Student: The target is ribosome hibernation promoting factor from Xanthomonadales, or one domain of it. Its sequence is: MQIQISGQHIQVTPALRERVEQQIGRFERLFDNITGLDVVLSVDKAEHKAGGTLHCSGTRLHAEGHARLQDGTISDRMYAAIDEMVTKLADQLKKHKEKLKDHHNAEGREARAAVE

The starting design is an 87-residue minibinder: SALEDEIDATSDEYNAHLQVALHKHGAEERARARGTRPDLRPEPGYSARQRELLGRSLPELEAAARALVREIRRLKRELDEAERRAA

Here is the predicted structure of the unmutated complex.
């Protein structure tokens, strides 16, 4: 899986990269055919956002995580945005897998029977 | 406008505080995991302001960042008011 992480008005630190990378295992456990993940971390007028585009099976899934102007440390806000983005992508991936499972179950049963 | 310039400048200051806080927090977490001292050397591309901010504690950076958020909110309200009057 190819991973690209970029920043708008924020430099991607080793800690931020590690946070994104630590979450990637969730996608790999859910779906075998993930080809890439593009992440954009941004800060605009103190609003924190993490945008992610997951590439799988000829399709793209996109989600955004946001941290609001709320209680919490400044560092926690960016981590929270990353975590929300990942959770939303994982949910979309599960729904995508369910759609493919319904289609693949019919094709997969036929394919396995034909090969085996 | 002067208000838009102030919002941009205040946002730049917030971003500098954020970047340094993320650096210090990450260095402290890595140091704790490894049983070493935090590496607080400036990252490549740090501005003179960011290097100055490295000398501040995380609580000091957090307090300043909270004040900058309040200022950004205030300026945005003033900008909204000014735009309504111009409309």
């Amino acid at each position: 899986m190819q991973i690209q992480i970029s920043g708008q008005h924020i430099q991607v630190t080793p800690a931020l990269r590690e946070r994104v990378e630590q979450q990637i295992g969730r996608f790999e456990r859910l779906f075998d055919n993930i080809t890439g993940l593009d992440v954009v971390l941004s800060v605009d007028k103190a609003e924190h956002k993490a945008g992610g585009t997951l590439h799988c099976s000829g399709t793209r899934l996109h989600a955004e995580g946001h941290a609001r102007l709320q209680d919490g440390t400044i560092s926690d806000r960016m981590y929270a945005a990353i975590d929300e983005m990942v959770t939303k992508l994982a949910d979309q991936l599960k729904k995508h897998k369910e759609k493919l499972k319904d289609h693949h179950n019919a094709e997969g049963r036929e394919a396995r029977a034909a090969v085996e | 406008s002067a208000l838009e310039d102030e919002i941009d400048a205040t946002s730049d200051e917030y971003n500098a505080h954020l970047q340094v806080a993320l650096h210090k927090h990450g260095a402290e977490e890595r140091a704790r995991a490894r049983g070493t001292r935090p590496d607080l050397r400036p990252e490549p591309g740090y501005s003179a302001r960011q290097r100055e901010l490295l000398g501040r504690s995380l609580p000091e950076l957090e307090a300043a960042a909270r004040a900058l958020v309040r200022e950004i909110r205030r300026l945005k309200r003033e900008l909204d008011e000014a735009e309504r009057r111009a409309a």

Where is the site?

Tutor: It spans target residues H9 to E18, V43 to H48 and G72 to Y79, facing the binder's first and third helices. All structures and outcomes here come from computation, not experiment.

Student: Is the binder predicted to bind better with the replacements A21->Y + R66->H?

Tutor: No, worse. Y21 rests against target I74 and S75 but loses alanine's backbone hydrogen bond to S75. H66 keeps the bond to target G72, while binder E62 loses its bond to the I74 backbone. Those losses may outweigh the added packing.

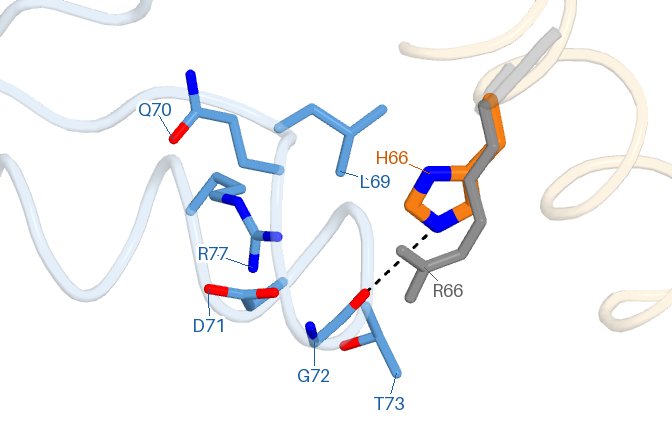
R66->H near target G72, T73 and R77, with the old side chain gray, the new one orange and target residues blue. Here and below, any dashes link polar atoms that lie close in one sampled model; some don't hold up in repeat predictions, and the text doesn't count them.

Student: Is S11->D + Q19->N + Y46->W a predicted improvement on the start?

Tutor: Yes, and it becomes the current lead. Where serine only grazed target K45, D11 forms a salt bridge and bonds to its backbone, despite target D44's like charge nearby. Binder D8 also pairs with K45. The shorter N19 keeps the bond to target Q11's backbone and adds one to H9's, while W46 hydrogen-bonds to Q11. Any of these could contribute.

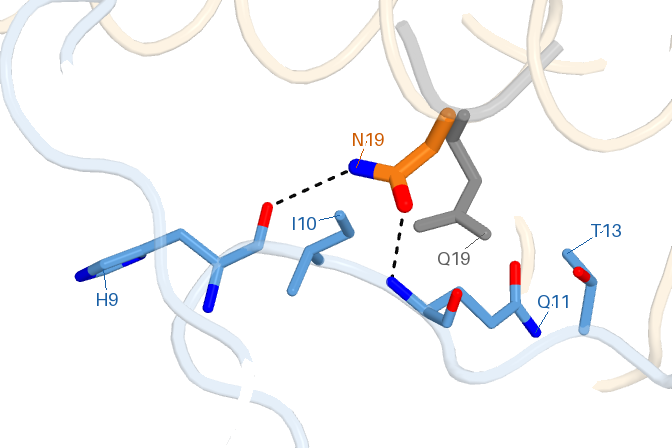
Q19->N beside target H9, I10 and Q11.

Student: Is D8->L + L22->F bad news for binding?

Tutor: Yes, predicted binding suffers greatly, and the binder cannot be placed reliably. Leucine cannot keep D8's salt bridge to target K45, and phenylalanine may crowd L22's spot against target I10 and S75.

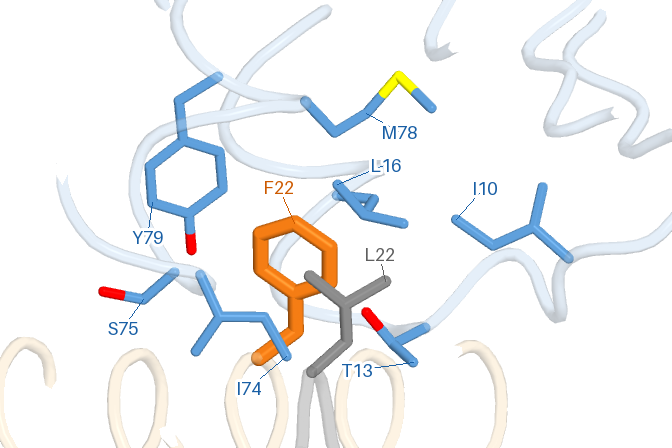
L22->F among target I10, L16 and S75.

Student: Where does T10->V + A65->M stand against the current lead?

Tutor: Ahead in the predictions, so both carry forward. Position 10 has no lasting target contact either way. M65 meets target I74 as alanine did, perhaps covering that hydrophobic side chain more fully. Elsewhere, binder H25, R30 and Q50 gain contacts with target Y79, E18 and Q11 respectively, though some first-helix packing is lost.

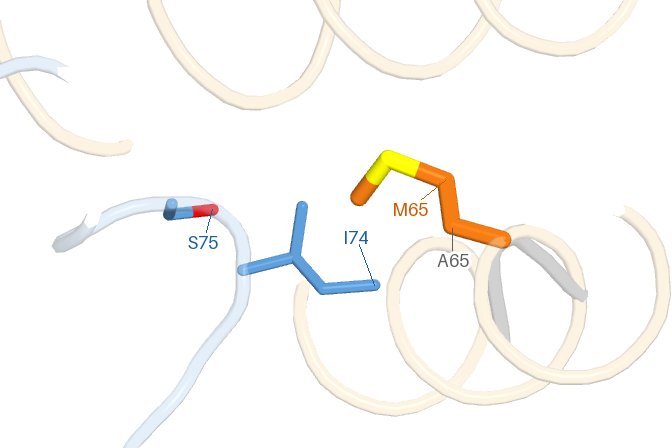
A65->M beside target I74 and S75.

Student: Does D11->Y + E62->Q improve binding?

Tutor: No, modelled binding declines sharply, with no dependable arrangement of the complex. Tyrosine removes a charge that paired with target K45, and glutamine might disturb E62's hydrogen bond to the target I74 backbone.

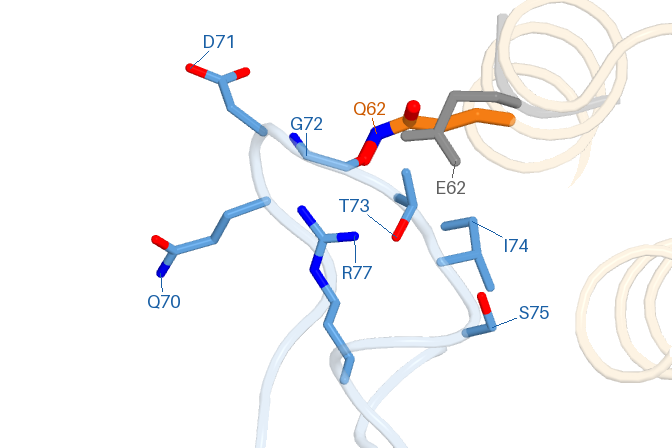
E62->Q near target T73 and I74.

Student: How does Y14->N + H25->R + R34->K bind compared with the current lead?

Tutor: It is predicted to bind more weakly. Small N14 loses tyrosine's hydrogen bond to target H48 and most of its contact with A46. K34 drops the salt bridge to target E18. R25 gains one with target D76, apparently too little compensation.

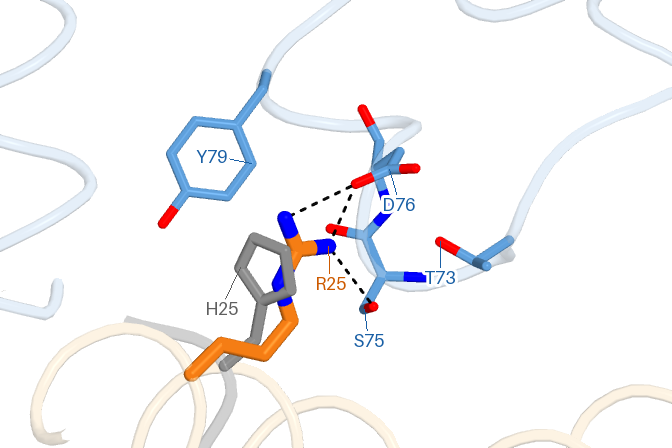
H25->R beside target S75, D76 and Y79.

Student: Does the binder do better with G26->Q + I72->V?

Tutor: No, the prediction is far worse. Glutamine reaches target P14 and A15 where glycine made little contact, but binder H25 and R30 lose packing, suggesting crowding. The shorter V72 also largely withdraws from target K45.

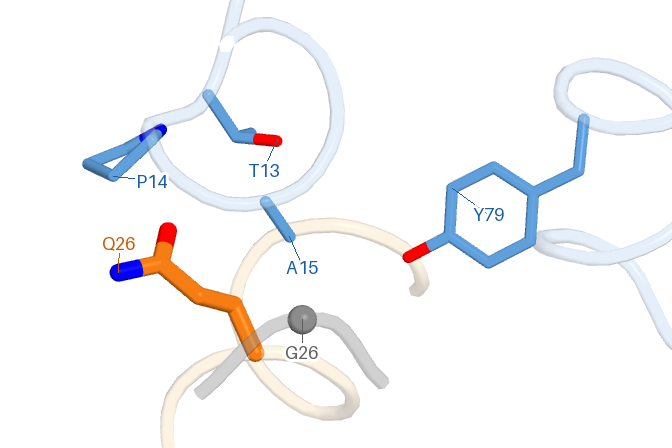
G26->Q near target P14, A15 and Y79.

Student: Is N15->Y + N19->P expected to be an improvement?

Tutor: No, a large step backward, leaving the binder's placement uncertain. Proline cannot supply N19's hydrogen bonds to the target H9 and Q11 backbone, and may distort the helix. Tyrosine adds bulk where N15 only brushed target H9 and V43.

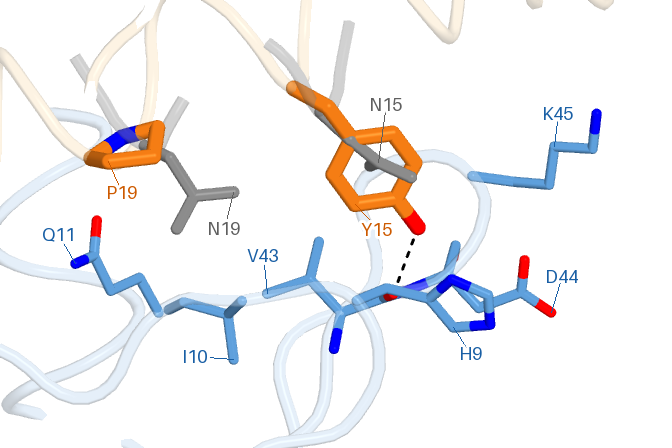
N15->Y + N19->P near target H9, Q11 and V43.

Student: Does H25->F + R30->A + E62->D hurt?

Tutor: Yes, computed binding suffers. F25 still touches target Y79 but cannot hydrogen-bond to D76. A30 gives up arginine's salt bridge to target E18 and its contact with P14 and A15. D62 retains the bond to target I74's backbone but packs less. The trial cannot separate these losses.

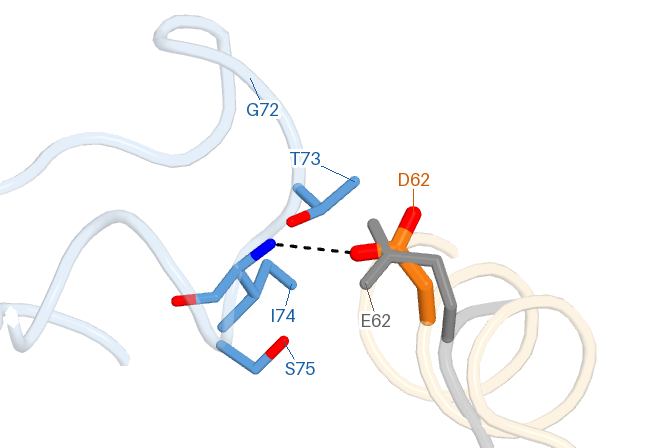
E62->D beside target T73 and I74.

Student: Where does Q50->L + R66->K stand?

Tutor: It is predicted to fall behind the current lead. Leucine loses Q50's hydrogen bond to target Q11. K66 lies against target I74 instead of bonding to the G72 backbone, and that packing seems a poor exchange for the polar contacts.

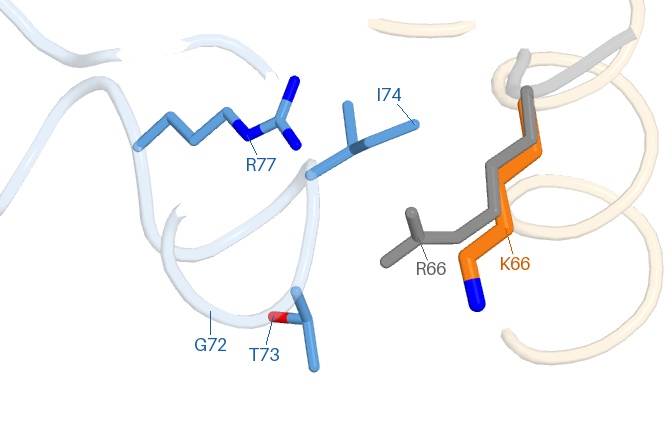
R66->K near target G72, I74 and R77.

Student: Does binding improve with H25->F + R30->P + R34->M?

Tutor: No, it is expected to decline steeply. Both arginines' salt bridges to target E18 vanish, as does H25's hydrogen bond to target D76. Proline may also disrupt the first helix.

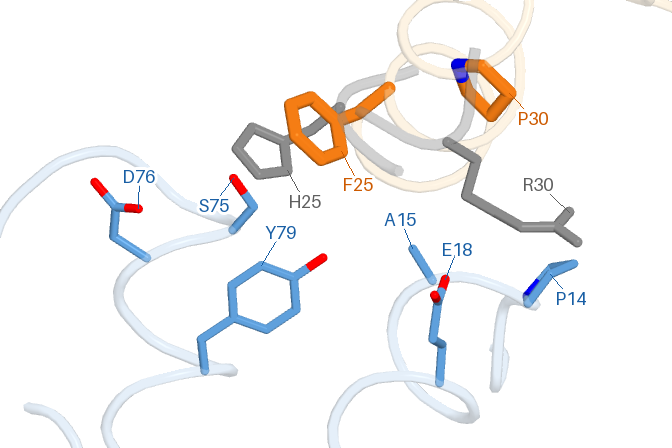
H25->F + R30->P near target P14, E18, S75 and D76.

Student: How does L18->E + E43->D compare?

Tutor: It is modelled as binding far more weakly, without a trustworthy docked position. L18 sat against target V43 and H48, where burying a charge would probably be costly. Binder E43, in a loop, only skimmed target P14.

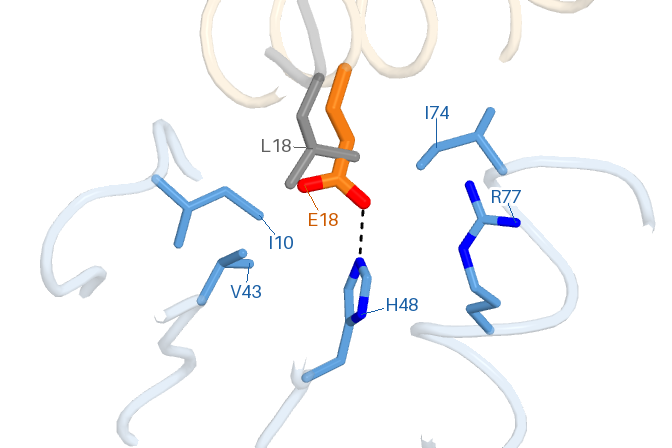
L18->E among target V43, H48 and I74.

Student: Is binding better with R30->Y + E62->H?

Tutor: No, it is predicted to be much worse. Y30 keeps none of arginine's hold on target P14, A15 and E18. H62 stays against target T73 and I74 but loses the backbone hydrogen bond. The rings seem unable to replace those polar interactions.

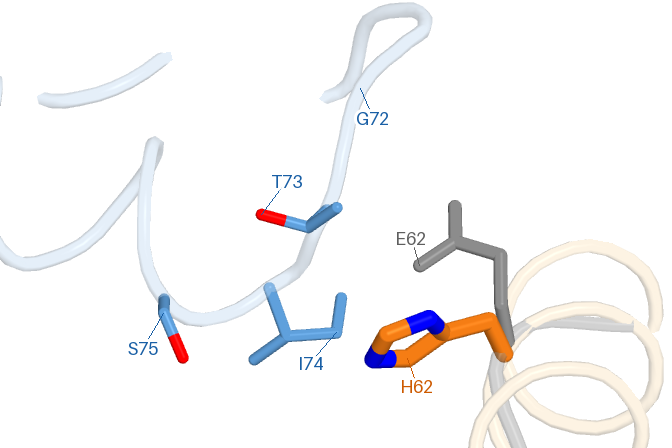
E62->H beside target T73 and I74.

Student: Is reverting with N19->Q + W46->Y a predicted improvement?

Tutor: No, a step backward. Q19 still bonds to target Q11 but loses H9 and I10, and Y46 lacks tryptophan's hydrogen bond to Q11. Since binder D11 stays, this suggests the N19 and W46 pair has value of its own.

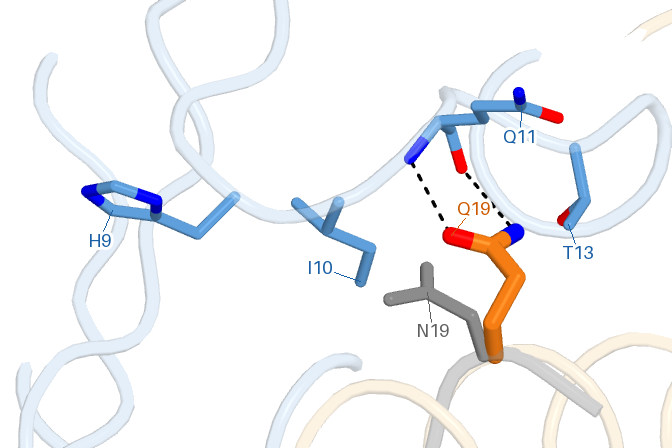
N19->Q beside target H9, I10 and Q11.

Student: Is E43->P + K76->E bad news?

Tutor: No, good news: predicted binding rises, and both are kept. Neither position makes much direct contact before or after, but binder R73 now bonds to the target K45 backbone and forms a salt bridge with target E47. Proline may stiffen the loop, and glutamate may suit K45's neighborhood better than lysine.

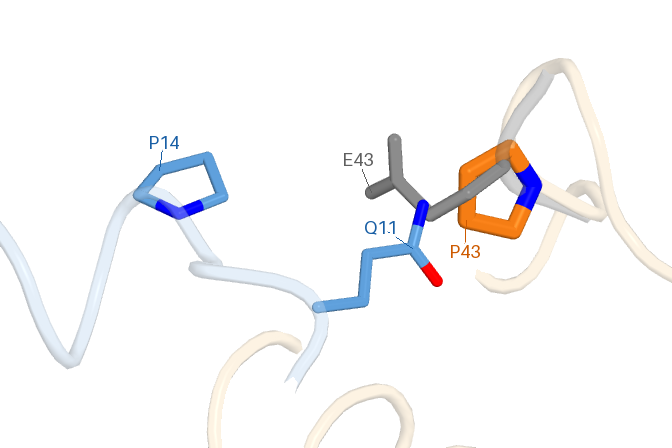
E43->P near target Q11 and P14.

Student: Where does G26->R + P43->A stand?

Tutor: Far behind the current lead in the predictions. R26 reaches target P14, but binder R30 loses its contact there. Binder D11's salt bridge to target K45 and N19's bond to target H9 also go. Position 43 stays off the target, so bulk at 26 or a looser loop may shift the binder.

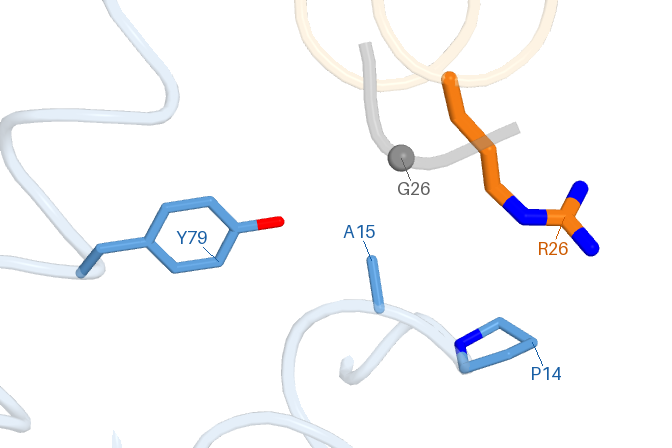
G26->R near target P14, A15 and Y79.

Student: Does N15->T + R30->V + P43->I improve binding?

Tutor: No, computed binding declines. T15 settles against target H9 and I43 grazes target T13, but V30 scarcely reaches target E18. Losing arginine's salt bridge and packing is a plausible cause.

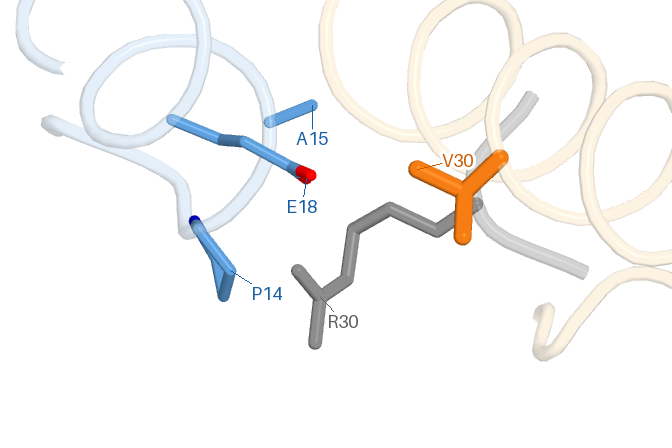
R30->V beside target P14, A15 and E18.

Student: Which design is best overall?

Tutor: The one carrying T10->V + S11->D + Q19->N + E43->P + Y46->W + A65->M + K76->E. It is predicted to bind far better than the start, with a confidently modelled interface: SALEDEIDAVDDEYNAHLNVALHKHGAEERARARGTRPDLRPPPGWSARQRELLGRSLPELEAAMRALVREIRRLERELDEAERRAA

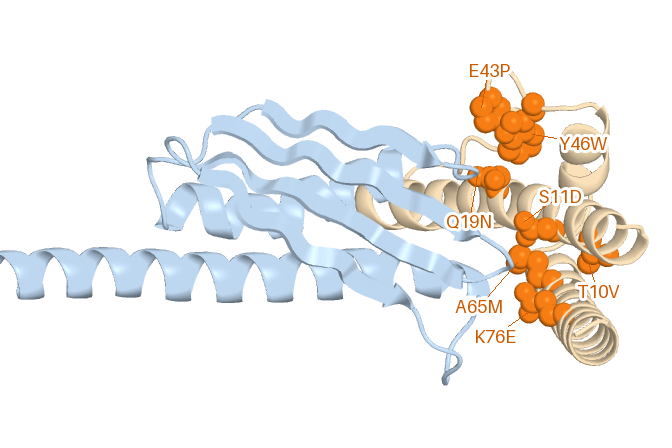
The final complex, with the target pale blue, the binder pale orange and side chains that differ from the start as orange spheres.

Student: What does this target want from a binder?

Tutor: The predictions favor acidic binder residues at 8 and 11 around target K45, and arginines at 30 and 34 for target E18 and at 73 for target E47. They favor hydrophobic packing from binder I7 and I72 against target K45, L18 against V43 and H48, L22 against S75, and M65 against I74.

Hydrogen bonds complete the interface. Binder N19, E62 and R66 reach the target backbone, while Y14, H25 and W46 engage target H48, D76 and Q11 respectively.

Replacements come in groups, so individual roles remain inferences. Still, the predictions argue against bulk at binder G26, charge at 18, proline within the first helix, and trading established salt bridges or hydrogen bonds for packing alone.